Editing a minibinder against a GFA family protein

The target is a GFA family protein from Gammaproteobacteria.

Target sequence: MSSKYGGCACGSVRYKVSGNPLSVHACHCTDCQTLSGSAFGLSMLLNAADIELTRGEPGINDFTASRDRMLRHYCPDCGVALWFSSPGDSSIVAVKPGTLDDTSSLRPIAHMWVRSAQPWLQLGDDVPVFQEQPTLAELLELAKKAGFG

Starting binder sequence: NKPYTEEDFLKEAREIVKEYKKEHPGATAVEFEKEAKEKMKEILEEHPDFPMSPFAIIINLLLIFLQ

Co-folded model of the target and the binder:
């Protein structure tokens, strides 16, 4: 798979993604709406070995939202979130794929927490929809069928 | 007394999946996830200094199962 590049809005922090993502999915929970400032949060799961910095260094927020403690890796200059990780674990990251330079082929393999989705959204019938959270097995199986993994 | 490495984990994970599939032909990943959680706990109890999180261990077991 060819490398993909991305970064923050101001250009201070840039990164390169190699390898195939484990999943790309949309979460409509209210925390993800808040964290994204939008209708939902799109996340791309990657092995941490598959992402590397090409410019600058992100800052890190260590905080708890609802029940989840997380590390938010962000641009200190413009504030854009680039990826999230779990405290004490650097092996898996959740990249915000809207920060990729080329977003034209981004498609979620599933929508989750649709019970709190903004009502104007029409999600279509082409990917599974979960009222709350799927299990990891359900998510990864769908991702494999979609060509991820 | 040598450290438990990611390479050691991946080797053990392949054996866990191989044995489970032998004992449970046709099992789904959803069915295996319960076993993956139990094995994750066992691995971390046996190797408390292993730096991979419970989440990452379960993900890797599931990815191997889905191969």

All structures and binding effects described here come from computation rather than measurement.

Trial 1 makes the edit L62F, and our model suggests that it severely hinders recognition of the target. Leu62, on the binder's third helix, packs against Leu136, Ala137 and Leu140 of a target helix. With phenylalanine there, no reliable complex is predicted. The ring is still hydrophobic, so the likely problem is its bulk and flat shape. The starting design remains the current lead.

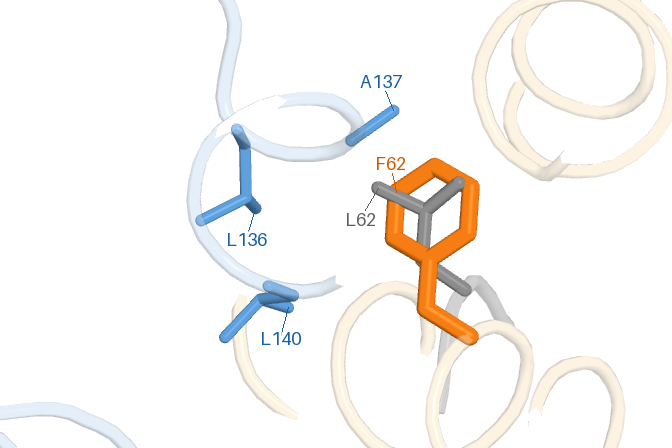
L62F beside target Leu136, Ala137 and Leu140, with the old side chain in gray, the new one in orange and target residues in blue. In every panel, a dashed line is a polar contact in that particular model; the description keeps to bonds found in a majority of the models.

Trial 2 combines E33M, L62F and L66I, and the variant's predicted binding falls far short of the current lead. In the lead, binder Glu33 on the second helix hydrogen-bonds to target Thr135 and the Ala137 backbone, while binder Leu66 packs against target Leu140 and Glu141. The variant has no dependable pose. L62F does comparable damage alone, so this says little about the other edits.

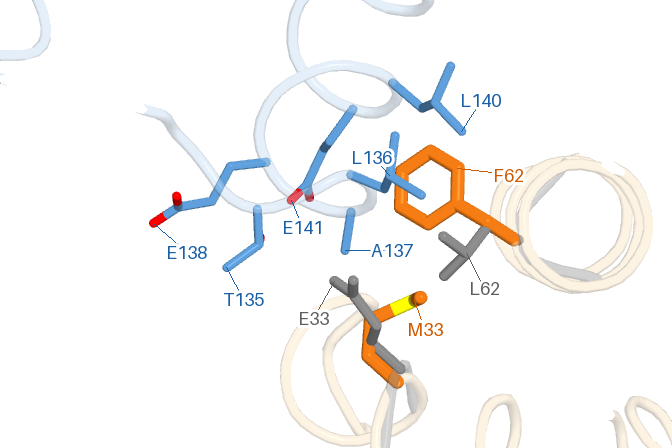
L62F and E33M overlaid on the earlier pose, near target Thr135, Leu136, Ala137 and Leu140.

With E33R, A56T and L63I in trial 3, the binder's modelled hold on the target loosens sharply. Arginine reverses the charge at binder position 33. Threonine and isoleucine bring branching close to the third helix's backbone, where Ala56 grazes target Asp89, Ser91 and Ile92, and Leu63 rests on target Leu22 and Leu140. The variant cannot be placed with confidence, and any of the edits could be responsible.

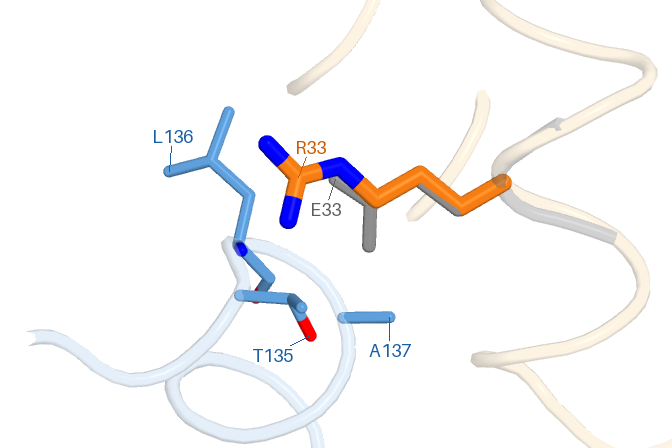
E33R overlaid on the earlier pose, near target Thr135, Leu136 and Ala137.

Trial 4 brings together F55L, I58V and N60L, and predicted binding moves downward. All sit on the binder's third helix: Phe55 packs against target Leu136, Ile58 just reaches it, and Asn60 has no lasting partner. Shortening the side chains around Leu136 may matter, but without a trustworthy pose or separate edits the cause stays open.

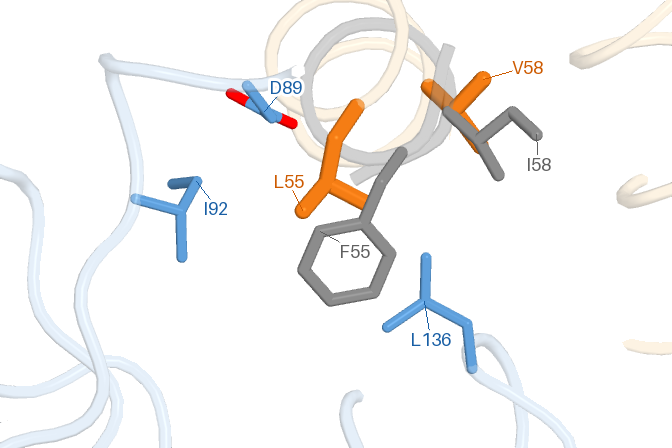
F55L and I58V near target Asp89, Ile92 and Leu136.

For trial 5, our model suggests that S53H, L62I and Q67F together greatly weaken recognition. Binder Ser53, in the loop before the third helix, hydrogen-bonds to target Asp89, and the terminal Gln67 only brushes target Lys144. Histidine may be too large for the serine's place, and isoleucine may fit differently from Leu62 despite its equal size. No convincing complex emerges to test either idea.

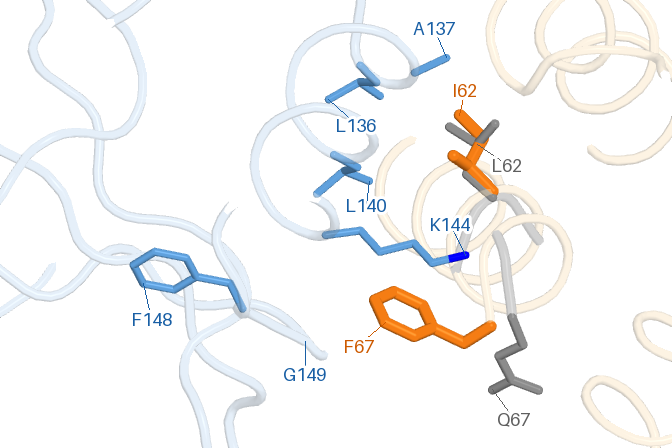
L62I and Q67F near target Leu136, Ala137, Leu140 and Lys144.

In trial 6, the A29E, E33D and I59V variant is predicted to underperform the current lead by a wide margin. Binder Ala29 lies near target Glu141, which could repel an added glutamate. Aspartate keeps the charge of Glu33 with less reach, and valine trims binder Ile59 where it meets target Ile92, Leu136 and Leu140. The pose becomes uncertain, leaving these explanations tentative.

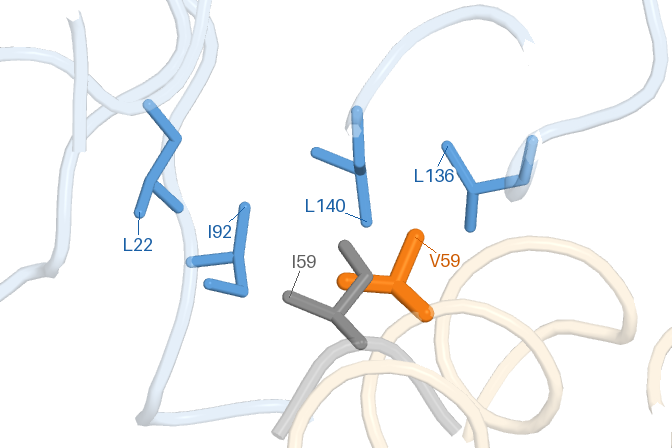
I59V among target Leu22, Ile92, Leu136 and Leu140.

Trial 7 applies A29R, E33D and F55L, and the computed hold on the target slackens greatly. Arginine at binder position 29 could in principle pair with target Glu141, yet no reliable pose appears. The shorter acid at position 33 and the smaller side chain facing target Leu136 have each appeared in another losing combination, though neither is isolated.

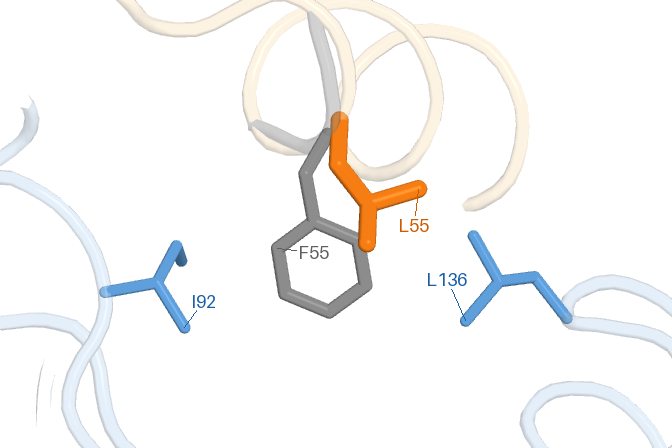
F55L overlaid on the earlier pose, near target Ile92 and Leu136.

Under A29V, E33Y and L66P in trial 8, predicted binding drops steeply. Tyrosine replaces the binder carboxylate that meets target Thr135 and Ala137, and valine adds bulk nearby. Proline may distort the end of the third helix, where the backbone of binder Leu66 hydrogen-bonds to target Lys144. The binding mode is left unresolved.

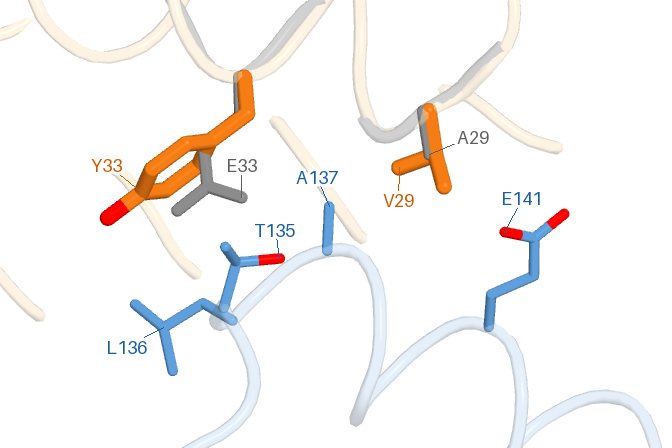
E33Y and A29V overlaid on the earlier pose, near target Thr135, Ala137 and Glu141.

Trial 9 introduces E33L, A56T and L63F, which our model suggests strongly impair recognition. Leucine cannot make the side-chain hydrogen bonds of binder Glu33. The other edits enlarge binder residues facing target Ile92, Leu22 and Leu140, possibly crowding them. The model settles on no credible complex.

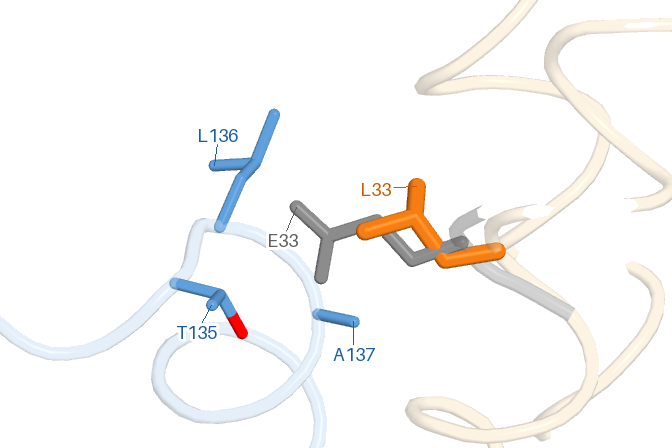
E33L near target Thr135, Leu136 and Ala137.

The E33F, I58V and L63E variant of trial 10 trails the current lead badly in predicted binding. It puts a nonpolar ring where binder Glu33 makes hydrogen bonds, a charge where binder Leu63 meets target Leu22 and Leu140, and a shorter side chain beside target Leu136. The chemistry looks mismatched, although no dependable pose confirms this. The starting design is still the lead.

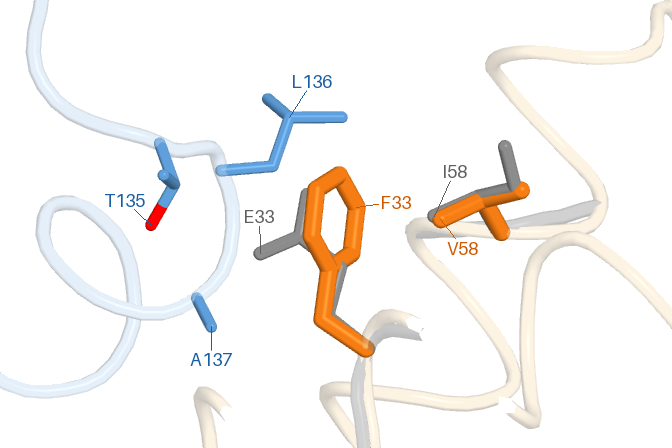
E33F and I58V overlaid on the earlier pose, near target Thr135, Leu136 and Ala137.

With M40E, P51D and N60Y in trial 11, the modelled hold on the target tightens. Binder Pro51 only grazes target Gly88, whereas Asp51 hydrogen-bonds to target Ser90 through both side chain and backbone. Unlike proline, it has a backbone NH to offer. Binder Tyr60 reaches partners that Asn60 does not, packing against target Ser91 and Ile92 and hydrogen-bonding to Asn47 and the Ser91 backbone. Position 40, on the binder's second helix, stays out of steady contact. The new contacts plausibly explain the gain, though no edit is isolated. All three carry forward into the current lead.

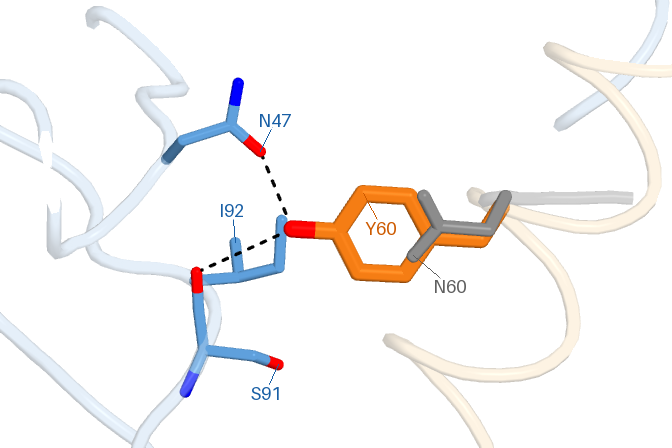
N60Y beside target Asn47, Ser91 and Ile92.

Trial 12 tests I59D, and predicted binding turns sharply downward. In the current lead, binder Ile59 packs against target Leu136 and Leu140. With aspartate, the complex is no longer reliably predicted. Burying a charge against these leucines probably costs its hydration while giving it no polar partner. The edit is dropped.

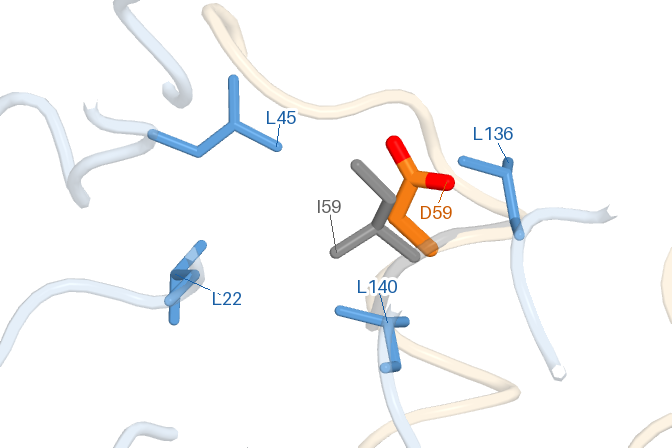
I59D overlaid on the earlier pose, near target Leu22, Leu45, Leu136 and Leu140.

In trial 13, our model suggests that F50L enhances recognition of the target. Phe50, in the binder's loop, has no steady target contact, and Leu50 only skims target Gly88. So little contact does not explain the gain, though an effect on the loop's shape is possible. F50L joins the current lead.

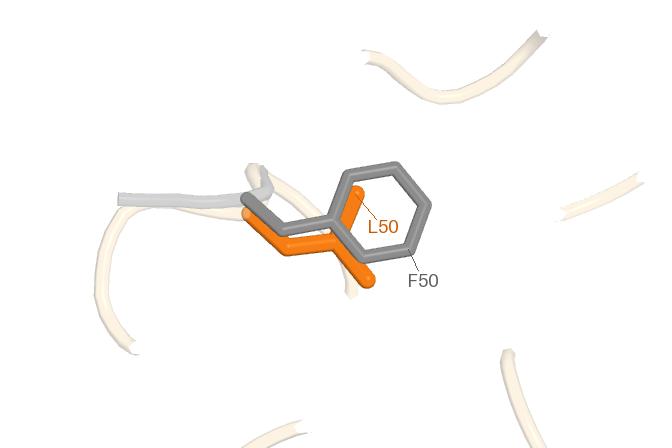
F50L, with no target residue close enough to be drawn.

Trial 14 combines V30F, A56W and I59Y, and the variant is expected to bind far less well than the current lead. Binder Phe30 packs against target Thr135, where valine only brushes Ala137 and Glu138. Binder Trp56 trades alanine's contact with target Ile92 for Leu22, Asn47 and Ser91, hydrogen-bonding to the last. Binder Tyr59 keeps target Leu140 and gains Leu22 but leaves Ile92 and Leu136.

Although binder Ser53 and Phe55 also find new partners, Asp51 loses its hydrogen bonds to target Ser90, and binder Met52 comes off target Ser91. The large rings appear to win contacts at the expense of the loop's fit, and the lead stands.

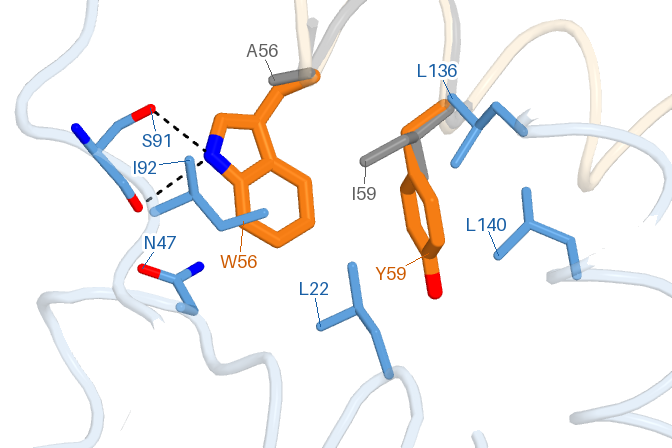
A56W and I59Y, with the old binder overlaid on the new pose, near target Leu22, Asn47, Ser91, Ile92, Leu136 and Leu140.

With S53R in trial 15, the predicted hold loosens markedly. Arginine might seem a natural partner for target Asp89, but it only packs against Asp89 and Ser86, without the serine's hydrogen bond. Binder Asp51 and Met52 again lose their contacts with target Ser90 and Ser91. The long side chain probably pushes the loops out of alignment, and the edit is not kept.

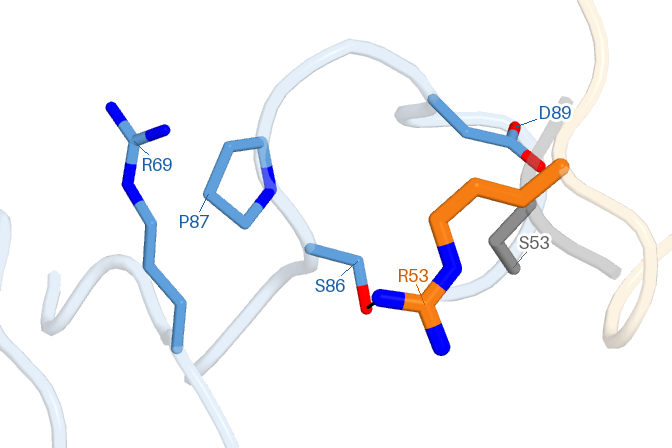
S53R near target Arg69, Ser86, Pro87 and Asp89.

For D51N, M52R and L62F in trial 16, computed binding falls steeply. In the current lead, binder Asp51 hydrogen-bonds to target Ser90 and the Asp89 backbone, while binder Met52 pairs its backbone with target Gly88 and packs against Ser91. The variant has no trustworthy pose. Since L62F alone is so damaging in the starting design, the loop edits cannot be judged here.

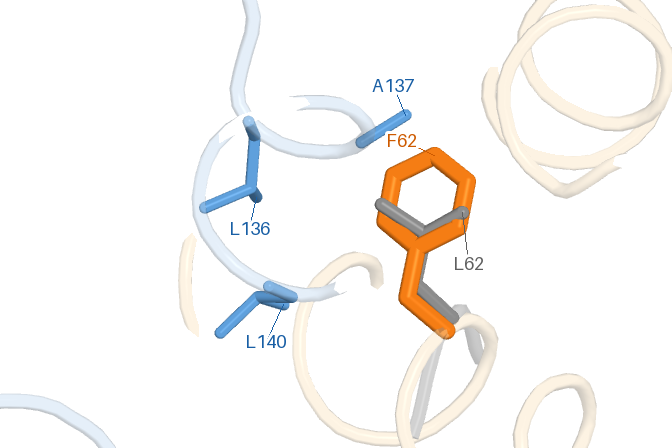
L62F beside target Leu136, Ala137 and Leu140.

Trial 17 makes I16F, E45K and F55Q, and our model suggests that they improve recognition. Binder positions 16 and 45, on the first and second helices, have no steady target contact before or after. Gln55 only grazes target Leu136, so the packing of Phe55 appears dispensable in this setting. Binder Asp51 now also packs against target Ser90, and binder Ser53 bonds to target Asp89 through its backbone in place of its side chain. A better seated loop could contribute, but the contacts do not show which edit helps. All three enter the current lead.

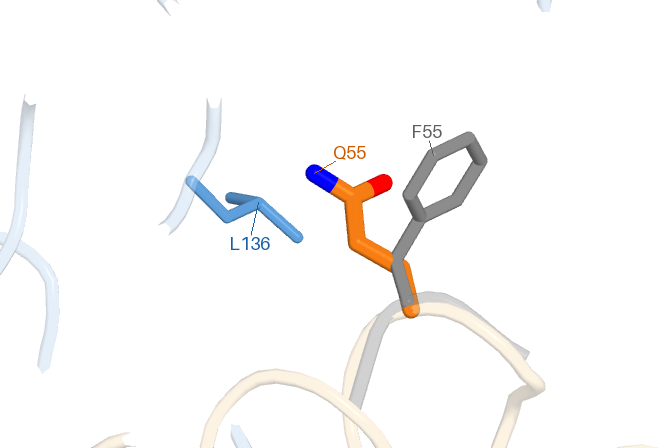
F55Q beside target Leu136.

The T28S variant of trial 18 roughly parallels the current lead in predicted binding. Neither threonine nor serine makes lasting target contact from this binder loop position, which is consistent with a methyl group mattering little there. The lead keeps Thr28.

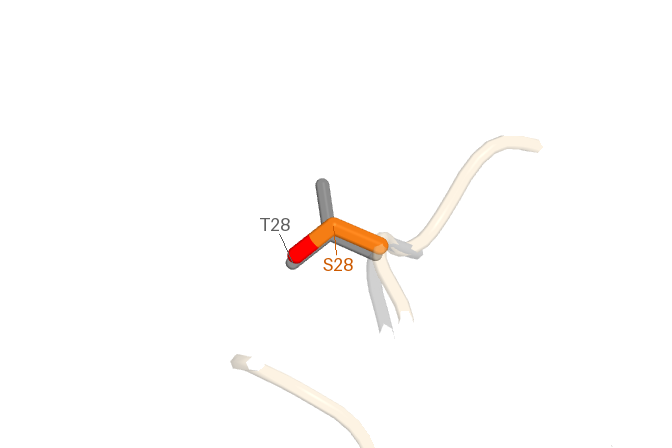
T28S, with no target residue near enough to be drawn.

With L66W in trial 19, the modelled hold weakens greatly. Binder Trp66 keeps contact with target Leu140 but loses the leucine's packing against Glu141 and backbone hydrogen bond to Lys144. The pose shifts: binder Thr28 and Ala29 gain contacts on the target helix, while Glu33 loses its packing against target Leu136 and its bond to the Ala137 backbone. Binder Asp51 also loses its backbone pairing with target Ser90. The large ring seems to displace the whole binder, and the edit is dropped.

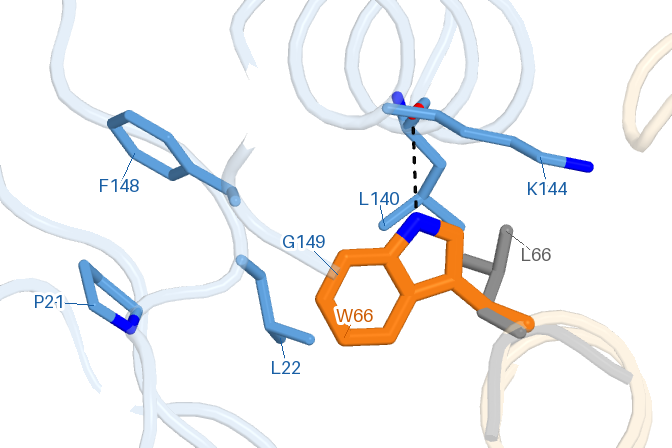
L66W, with the old binder overlaid on the new pose, near target Leu22, Leu140, Lys144 and Phe148.

The best design overall comes from trial 17 and carries I16F, M40E, E45K, F50L, P51D, F55Q and N60Y. It is predicted to bind far better than the starting design, with a confidently modelled interface.

Final binder sequence: NKPYTEEDFLKEAREFVKEYKKEHPGATAVEFEKEAKEKEKEILKEHPDLDMSPQAIIIYLLLIFLQ

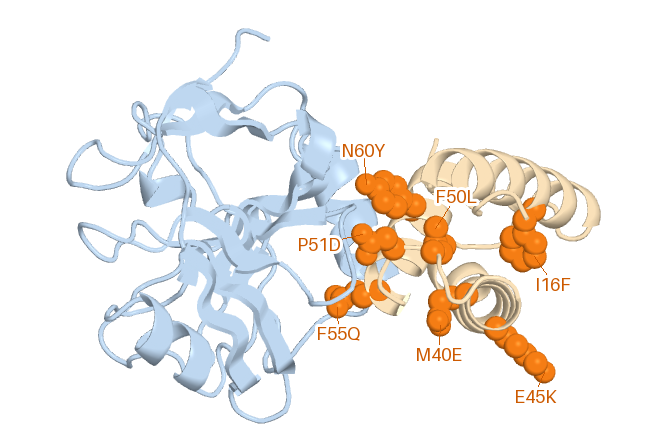
The whole final complex, with the target in pale blue, the binder in pale orange and side chains that differ from the start as orange spheres.

Against this target, the predictions favor a closely fitting aliphatic face on the binder's third helix. Ala56, Ile58, Ile59, Leu62, Leu63 and Leu66 together cover target Leu22, Ile92, Leu136, Ala137 and Leu140. Single edits argue against a charge at position 59 and against aromatic bulk at 62 or 66. Position 55 can be polar.

Around that face, the predictions favor hydrogen bonds with the right reach. Binder Tyr60 supplies a ring for target Ser91 and Ile92 and a polar tip near Asn47. Binder Asp51, Met52 and a small Ser53 align with the target loop from Gly88 to Ser91, with leucine preferred to phenylalanine at position 50. Binder Glu33 bonds to the backbone of target Ala137 and seems worth keeping, though it is only ever replaced alongside other edits. The predictions disfavor larger side chains that add local contacts while disturbing the pairing of the two loops.